Shaping a minibinder against the quinol monooxygenase YgiN

The binder in this study covered a helical patch and an adjoining loop on the quinol monooxygenase YgiN from Streptosporangiales. Methionines and a tyrosine gave the patch a greasy middle, with arginines toward one end and a more polar stretch of loop at the other. All structures and effects on binding described here came from computer predictions of the complex, not from measurements.

Target sequence: MSAGESGPPSRVCRALVWQAGPVIAIIRYSVPEERAAAFLEDAEGILDLFAAQPGYVRGRVARAVDEPGLWALVSEWEGAGFYRRALSAARMAMYPLMTLMINEPTAFEEVYPADG

Starting minibinder, 70 residues: MKFRIEVKENGKEMEFIISDEHLKIFFSQFPPDTILDYAEENGIEVEDIIPLVKENGVLDLVDFKITRIQ

Modelled complex:
């Protein structure tokens, strides 16, 4: 029996090892043109709330290049738990936009790059 | 089918109308704590509340109410 391991560690590239990485949250919205300005103001407010939460990395509001009315609220988190707690903290601000939200998963664990 | 949702949280009150299509988003992404407690107390999943509200027309809890309105 060996406490130090009989196989010496080779140089292991972190890209070869599955690890829990940052979470990317992508919330997509179908926004009528006449609501775009109000939506952006509300989305900025949501990002302000997210930015006050532990584990927030950064956030952006984006519009689809080739599909009018498709918007995304994109945020990055140190882990899924941080994102989930931020959603809970911001839910009252998010309720007015819920009818515009596209029903799909929003949280994605970053798989590549593996180290960040 | 449409639903009126009334929520009280942190001294704030909010009322909004959502369609059947977005009711699933509400319960899966943004359930208030009182809804989570209700589901746990009754041994059901949060999503199982949807057919109960559709059938009964109302669910009225301390800080949360949902009413089928058409």
């Amino acid at each position: 029996m060996s406490a130090g391991e009989s196989g010496p560690p080779s140089r292991v590239c972190r890209a070869l090892v599955w690890q829990a990485g940052p979470v990317i949250a992508i919330i997509r919205y179908s926004v009528p043109e006449e609501r775009a300005a109000a939506f952006l103001e509300d989305a900025e407010g949501i990002l302000d709330l997210f930015a006050a939460q532990p584990g927030y990395v950064r956030g952006r509001v984006a519009r689809a290049v080739d599909e009018p009315g498709l918007w995304a609220l994109v945020s990055e988190w140190e882990g899924a738990g941080f994102y989930r707690r931020a959603l809970s903290a911001a839910r009252m601000a998010m309720y007015p936009l819920m009818t515009l939200m596209i029903n799909e998963p929003t949280a994605f664990e970053e798989v590549y790059p593996a180290d960040g | 089918m449409k639903f009126r949702i009334e929520v009280k949280e942190n001294g704030k009150e909010m009322e909004f109308i959502i369609s059947d299509e977005h009711l699933k988003i509400f319960f899966s992404q943004f359930p208030p704590d009182t809804i989570l407690d209700y589901a746990e107390e009754n041994g059901i999943e949060v999503e199982d509340i949807i057919p109960l509200v559709k059938e009964n027309g109302v669910l009225d809890l301390v800080d949360f109410k949902i009413t089928r309105i058409q």

The binder met this surface with two strands and a helix. Its strands laid Val7, Met14, Phe16 and Ile18 across the target's Met92, Tyr95 and Met98, while its first helix contributed His22, Ile25, Phe26 and Phe30. A script chose the mutations and applied them to the template, meaning the best design so far, against which each new design was compared.

1. Met14→Phe/Ile18→Leu/Ile25→Asp changed three hydrophobic binder residues. On the second strand, Met14 had rested against the target's Met92, Tyr95 and Pro96, and Ile18 against Met98 and Thr99. On the first helix, Ile25 had met the target's Met98, Met101 and Asn103. The variant was predicted to bind far less strongly, and no reliable complex emerged. Placing a charged aspartate against methionines may have been costly, though the strand mutations could also have contributed.

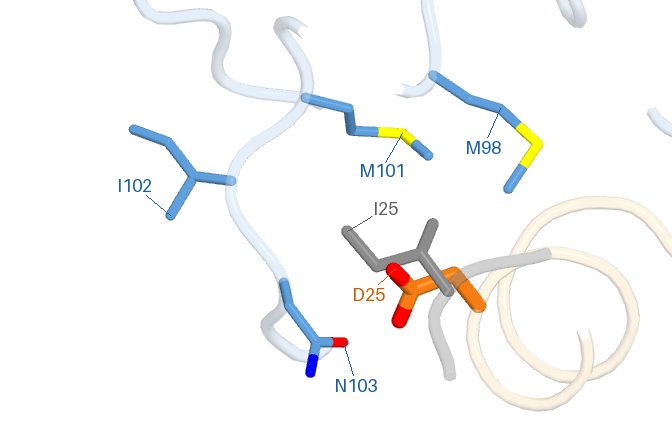
Ile25→Asp beside target Met98, Met101 and Asn103, with the old side chain in gray, the new one in orange and target residues in blue. In every panel, a dashed line is a polar contact in that particular model; the discussion ignores those that don't recur across predictions.

2. Glu9→Arg/His22→Asn/Phe30→Trp/Asp33→Glu spanned the interface. Glu9, on the first strand, had formed a salt bridge with target Arg91, which Asp33 only grazed. His22 had hydrogen-bonded to the backbone of target Thr99 and Met101, and Phe30 had nestled among Leu87, Arg91, Met94, Tyr95 and Met101. The modelled grip loosened sharply, leaving the binder without a trustworthy placement. Repulsion between arginines and crowding by the larger tryptophan were both plausible causes.

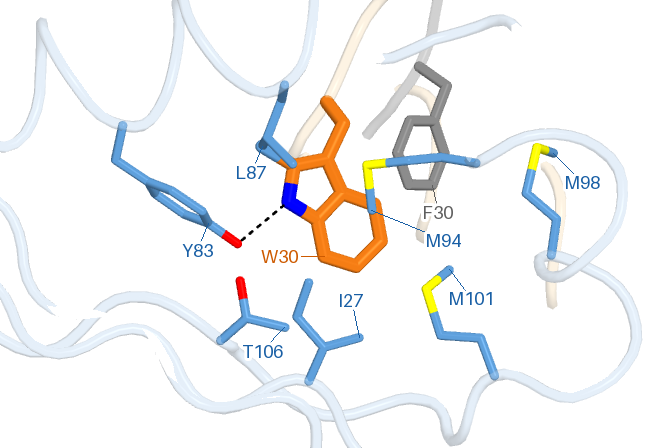
Phe30→Trp among target residues including Leu87, Met94, Met98 and Met101.

3. Glu9→Leu/Met14→Phe/Ile25→Val replaced the acidic partner of target Arg91, the flexible side chain over Met92, Tyr95 and Pro96, and the isoleucine against Met98, Met101 and Asn103. The variant showed much poorer predicted binding, and its contacts could not be assigned. Leucine could not have kept the salt bridge, and a rigid ring may have fitted badly where methionine had been free to bend.

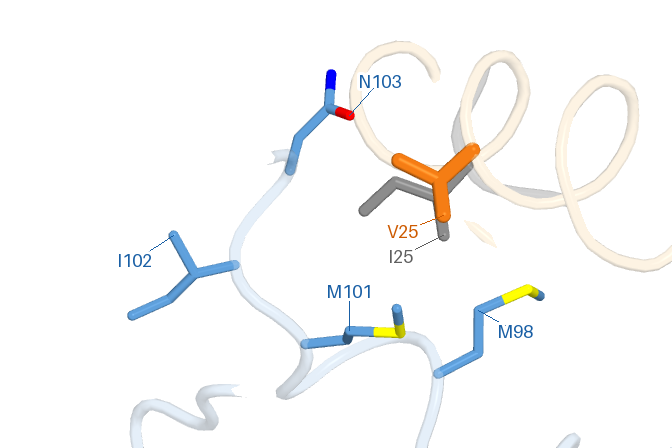
Ile25→Val near target Met98, Met101 and Asn103.

4. Val7→Ile/Ile18→Val/Ile25→Thr enlarged a first-strand residue lying on target Met92 and Tyr95, and shortened both isoleucines touching Met98. The computed outcome for engagement of the target was essentially no change, so the starting design remained the template. Ile7 kept only Tyr95 as a partner and Val18 scarcely reached Met98, but Thr25 lay against Met101 and hydrogen-bonded to Asn103. The new bond may have offset the thinner packing.

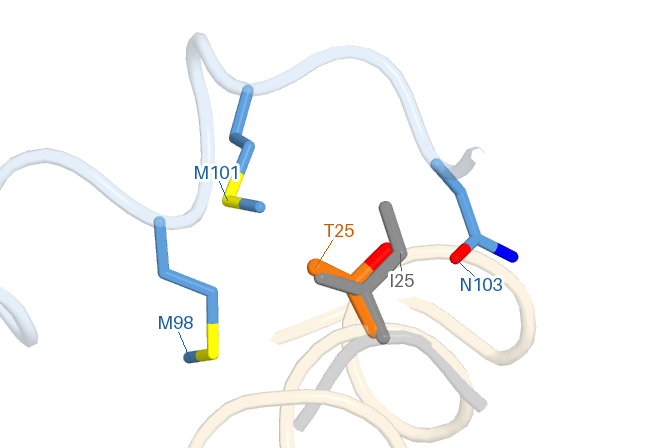
Ile25→Thr with target Met98, Met101 and Asn103.

5. Glu9→His/His22→Ala/Asp33→Arg exchanged two acids near target Arg91, along with the histidine that bonded to the backbone of Thr99 and Met101. By prediction, the variant probably bound far less strongly. It had no dependable pose to inspect, but alanine lacked the means to make those side-chain hydrogen bonds, and a more positive binder surface would likely have been unwelcome beside Arg91.

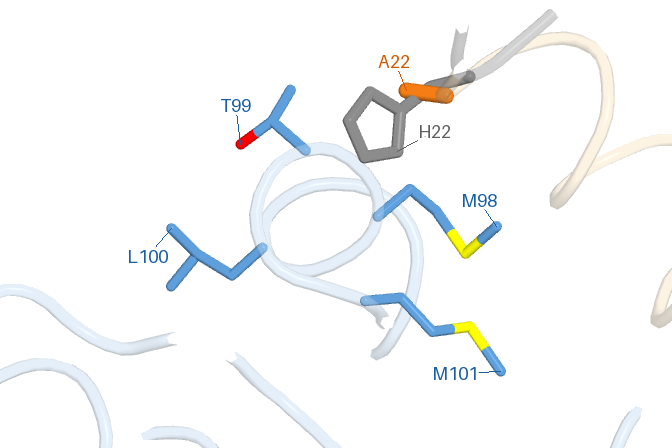
His22→Ala beside target Met98, Thr99, Leu100 and Met101.

6. Gln29→Tyr altered a first-helix residue that had only brushed the target's Leu87, Met101, Glu104 and Thr106. The predicted grip tightened, and this design became the template. Tyr29 settled against Met101 and Thr106 and hydrogen-bonded to the backbone of Glu104, although binder Ile18 lost its contact with Thr99. Tyrosine seemed to suit this boundary between greasy and polar surface, offering a ring for packing and a hydroxyl for bonding.

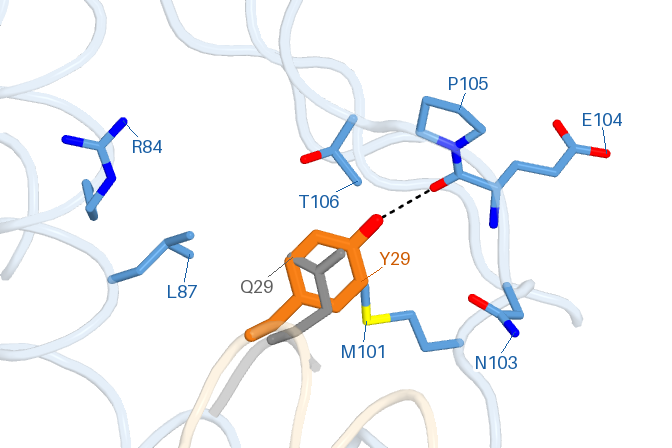
Gln29→Tyr with target residues including Met101, Asn103, Glu104 and Thr106.

7. Phe16→Arg/Tyr29→Pro/Phe30→His replaced three aromatic residues. Phe16 had covered target Tyr95 and Met98, Tyr29 had held the loop, and Phe30 had sat among Arg91, Met94, Tyr95, Met98 and Met101. The variant showed far poorer computed binding, with no convincing docked arrangement. Charged or polar groups probably suited the greasy center badly, and proline may have distorted the helix as well.

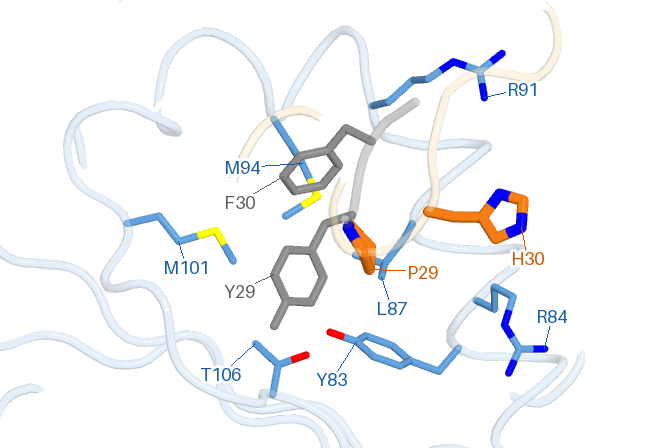
Tyr29→Pro/Phe30→His near target Leu87, Arg91, Met94, Met101 and Thr106.

8. Pro31→Val changed the loop after the binder's first helix, where proline had made glancing contact with target Arg91. The predicted outcome for engagement was a loss. Valine hardly touched Arg91 either, and a salt bridge that binder Asp33 made to it in the template disappeared. Removing proline's backbone constraint may have shifted that nearby acid without adding any packing in return.

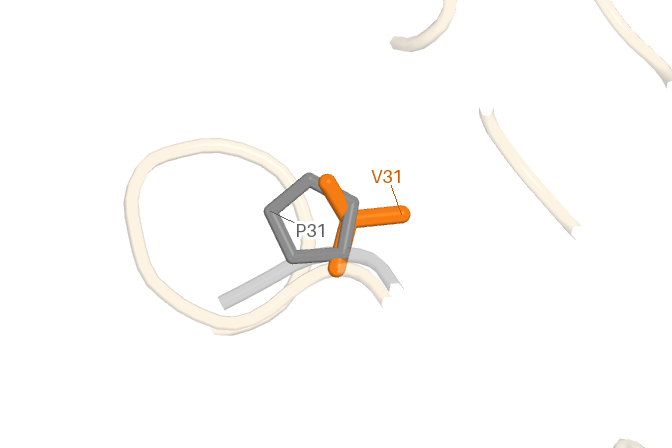
Pro31→Val, with no target residue close enough to be drawn.

9. Glu9→Val/His22→Gln/Phe26→Tyr altered the binder's salt bridge to Arg91, its hydrogen bond to the Thr99 backbone, and a ring resting on target Tyr95 and Met98. The variant was expected to bind much less strongly, and its position on the target was uncertain. Beyond the lost charge pair, burying a new hydroxyl in the hydrophobic center may have carried a penalty.

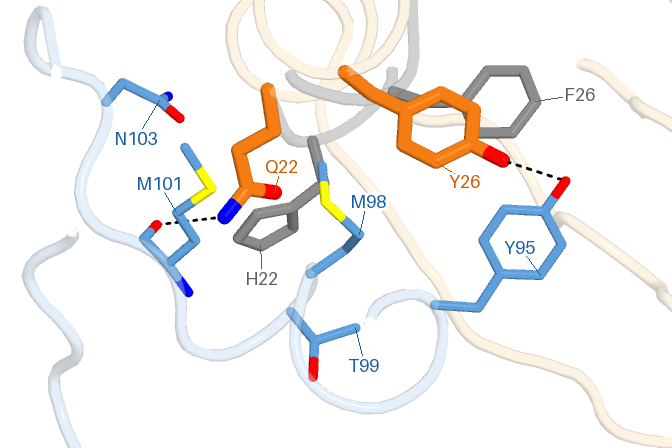
His22→Gln/Phe26→Tyr with target Tyr95, Met98, Thr99 and Met101.

10. Glu9→Asp/Phe16→Tyr/Lys24→Tyr/Ile25→Ala shortened the acid paired with target Arg91 and added a hydroxyl to the ring over Tyr95 and Met98. In the first helix, Lys24 had skimmed target Asn103, while Ile25 had leaned on Met98, Met101 and Asn103. The computed grip loosened greatly, and no credible complex remained. Aspartate may have fallen short of Arg91, and alanine probably left part of the loop uncovered, but neither was tested alone.

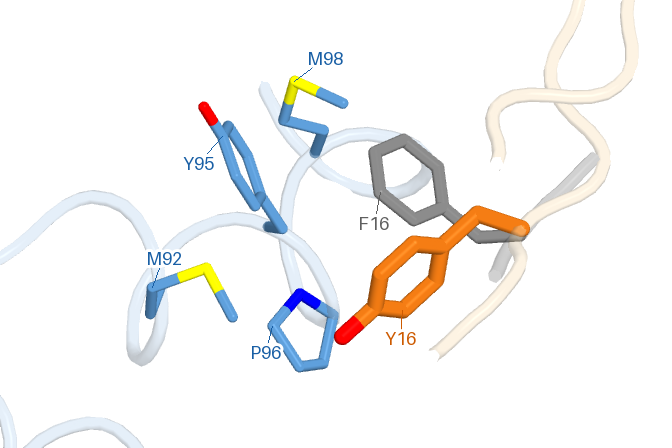
Phe16→Tyr beside target Met92, Tyr95, Pro96 and Met98.

11. Glu9→Lys/Ile17→Tyr/Ile18→Leu/Pro32→Leu reversed the charge facing target Arg91 and reshaped the Ile18 contact with Met98. Ile17 had been only marginally in touch with target Thr99, as had Pro32 with Arg91 and Tyr95. The variant showed much poorer modelled binding and gave no reliable contacts. Lysine beside arginine was a reasonable suspect, though any of the accompanying mutations might have mattered.

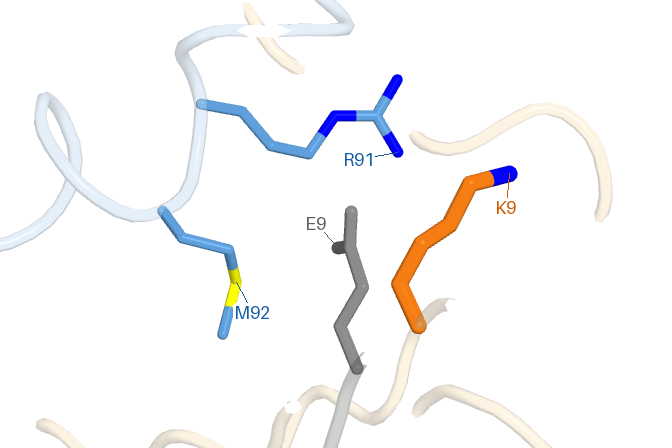
Glu9→Lys next to target Arg91 and Met92.

12. Lys12→Glu reversed a charge on the second strand, at a position that just grazed target Met92. The predicted effect on engagement was negligible, and the template was kept. Glutamate touched Met92 just as lightly, suggesting that charge mattered little at this edge.

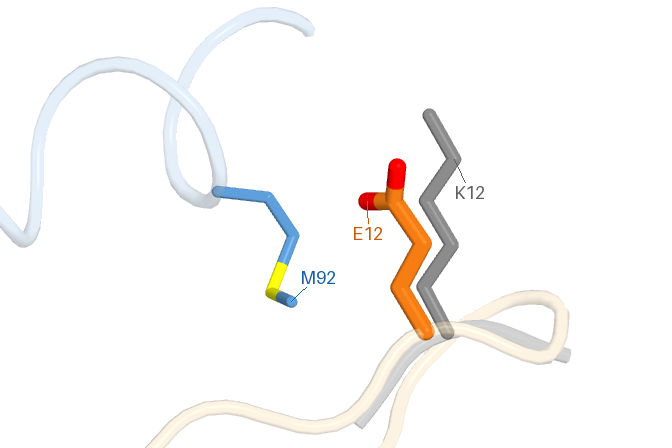
Lys12→Glu near target Met92.

13. Lys12→Glu/Phe30→Leu/Pro31→Val/Leu36→Glu combined two earlier mutations, at the fringes of target Met92 and Arg91, with two new ones. Phe30 had contacted target Arg91, Met94, Tyr95, Met98 and Met101, while Leu36 on the second helix had no lasting partner. The modelled grip tightened, and all four mutations entered the template. Glu36 formed a salt bridge with target Arg84, Leu30 kept the tyrosine and methionine contacts, and Val31 now pressed on Arg91. Binder Glu9 also gained packing on Arg91 and Tyr29 a hydrogen bond to Asn103, while Asp33 lost its bridge to Arg91. Since Pro31→Val alone had hurt and Lys12→Glu had been neutral, the new charge pair and a resettling around the smaller leucine were likely contributors, though their shares could not be separated.

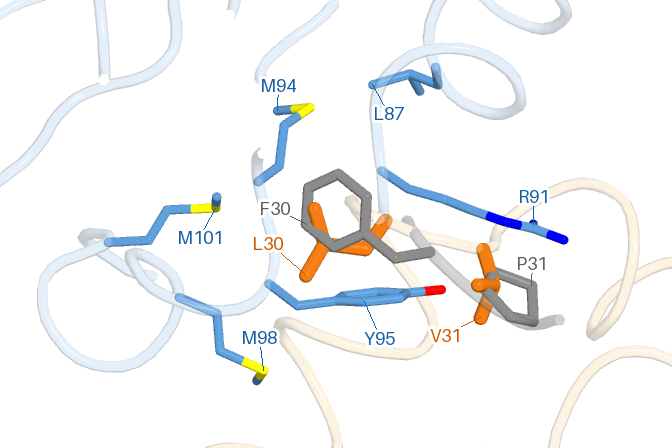
Phe30→Leu/Pro31→Val with target Arg91, Met94, Tyr95, Met98 and Met101.

14. Glu45→Phe put an aromatic ring at a binder loop position that had no persistent contact with the target. The variant was predicted to bind about as strongly, and it was not adopted. Phe45 also stayed off the interface, and binder Glu9 lost its packing on Arg91 at no evident cost.

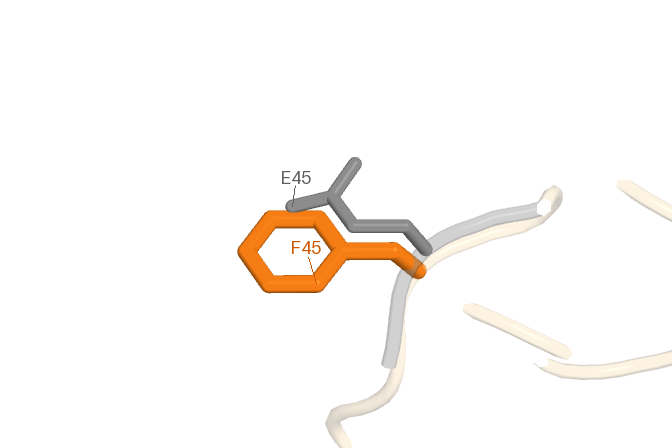
Glu45→Phe, with no target residue near enough to appear.

15. Val7→Met/His22→Asn/Ile25→Met exchanged the binder residues lying on target Met92 and Tyr95, on Thr99, and on Met101 and Asn103, respectively. The variant showed far poorer predicted binding and could not be placed with confidence. Long, flexible methionines may have fitted worse than the compact branched residues, or asparagine may have been a poor substitute for the histidine ring.

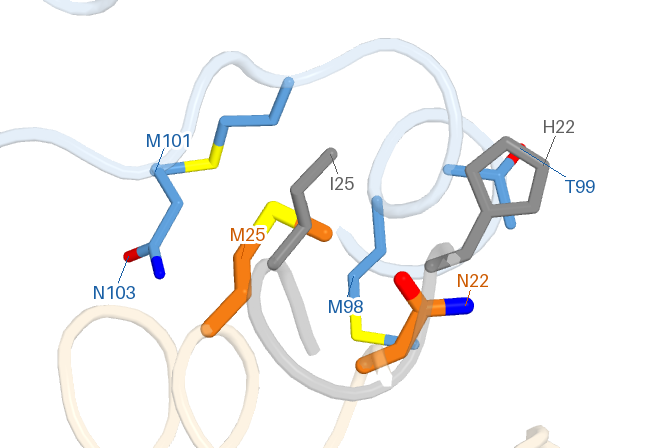
His22→Asn/Ile25→Met beside target Met98, Thr99, Met101 and Asn103.

16. Thr34→Ile/Glu45→Phe/Ile50→Val changed a second-helix residue that lightly touched target Arg91, plus loop and third-helix residues with no steady target contact. The computed outcome for engagement was an improvement, and all three were carried forward. Ile34 still only brushed Arg91, and the other two remained out of contact. Elsewhere, binder Asp33 switched its salt bridge from Arg84 to Arg91, and binder Asp63 lost its own bridge to Arg91. These contacts did not clearly explain the gain.

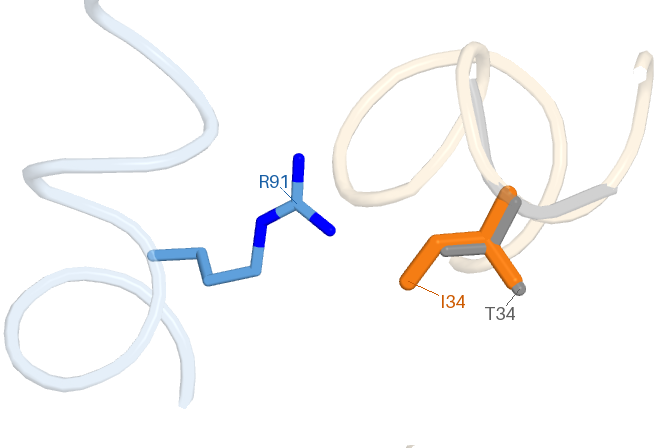
Thr34→Ile near target Arg91.

Design 16 was the best overall, with a confidently modelled interface and far better predicted binding than the start. It carried Lys12→Glu/Gln29→Tyr/Phe30→Leu/Pro31→Val/Thr34→Ile/Leu36→Glu/Glu45→Phe/Ile50→Val.

Final sequence: MKFRIEVKENGEEMEFIISDEHLKIFFSYLVPDIIEDYAEENGIFVEDIVPLVKENGVLDLVDFKITRIQ

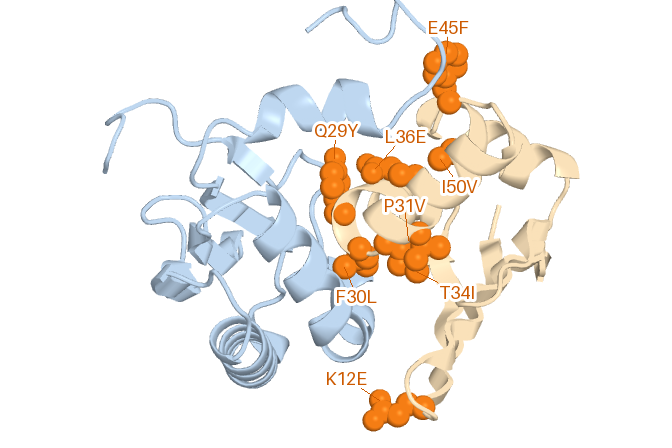
The whole final complex, with the target in pale blue, the binder in pale orange and side chains that differ from the start as orange spheres.

Against this target, the predictions favored a hydrophobic cover over Tyr95 and the surrounding methionines, supplied by binder Val7, Met14, Phe16, Ile18, Ile25, Phe26 and either leucine or phenylalanine at position 30. Toward the target's loop, they favored keeping His22 against Thr99 and placing tyrosine at position 29 to combine packing with hydrogen bonds, the only mutation that helped in isolation. At the arginine end they favored acids, with binder Glu9 and Asp33 by Arg91 and Glu36 by Arg84. Valine at position 31 added packing on Arg91, but only in the company of other mutations.

The predictions disfavored designs that put charged or polar groups at binder positions 16, 26 or 30, or bulkier rings at 14 or 30. Position 25 accepted threonine in one combination, whereas designs with aspartate, valine, alanine or methionine there fared badly, as did every design that replaced Glu9 or His22. Those losses all involved several mutations at once, so they marked substitutions to be wary of without proving any single one responsible.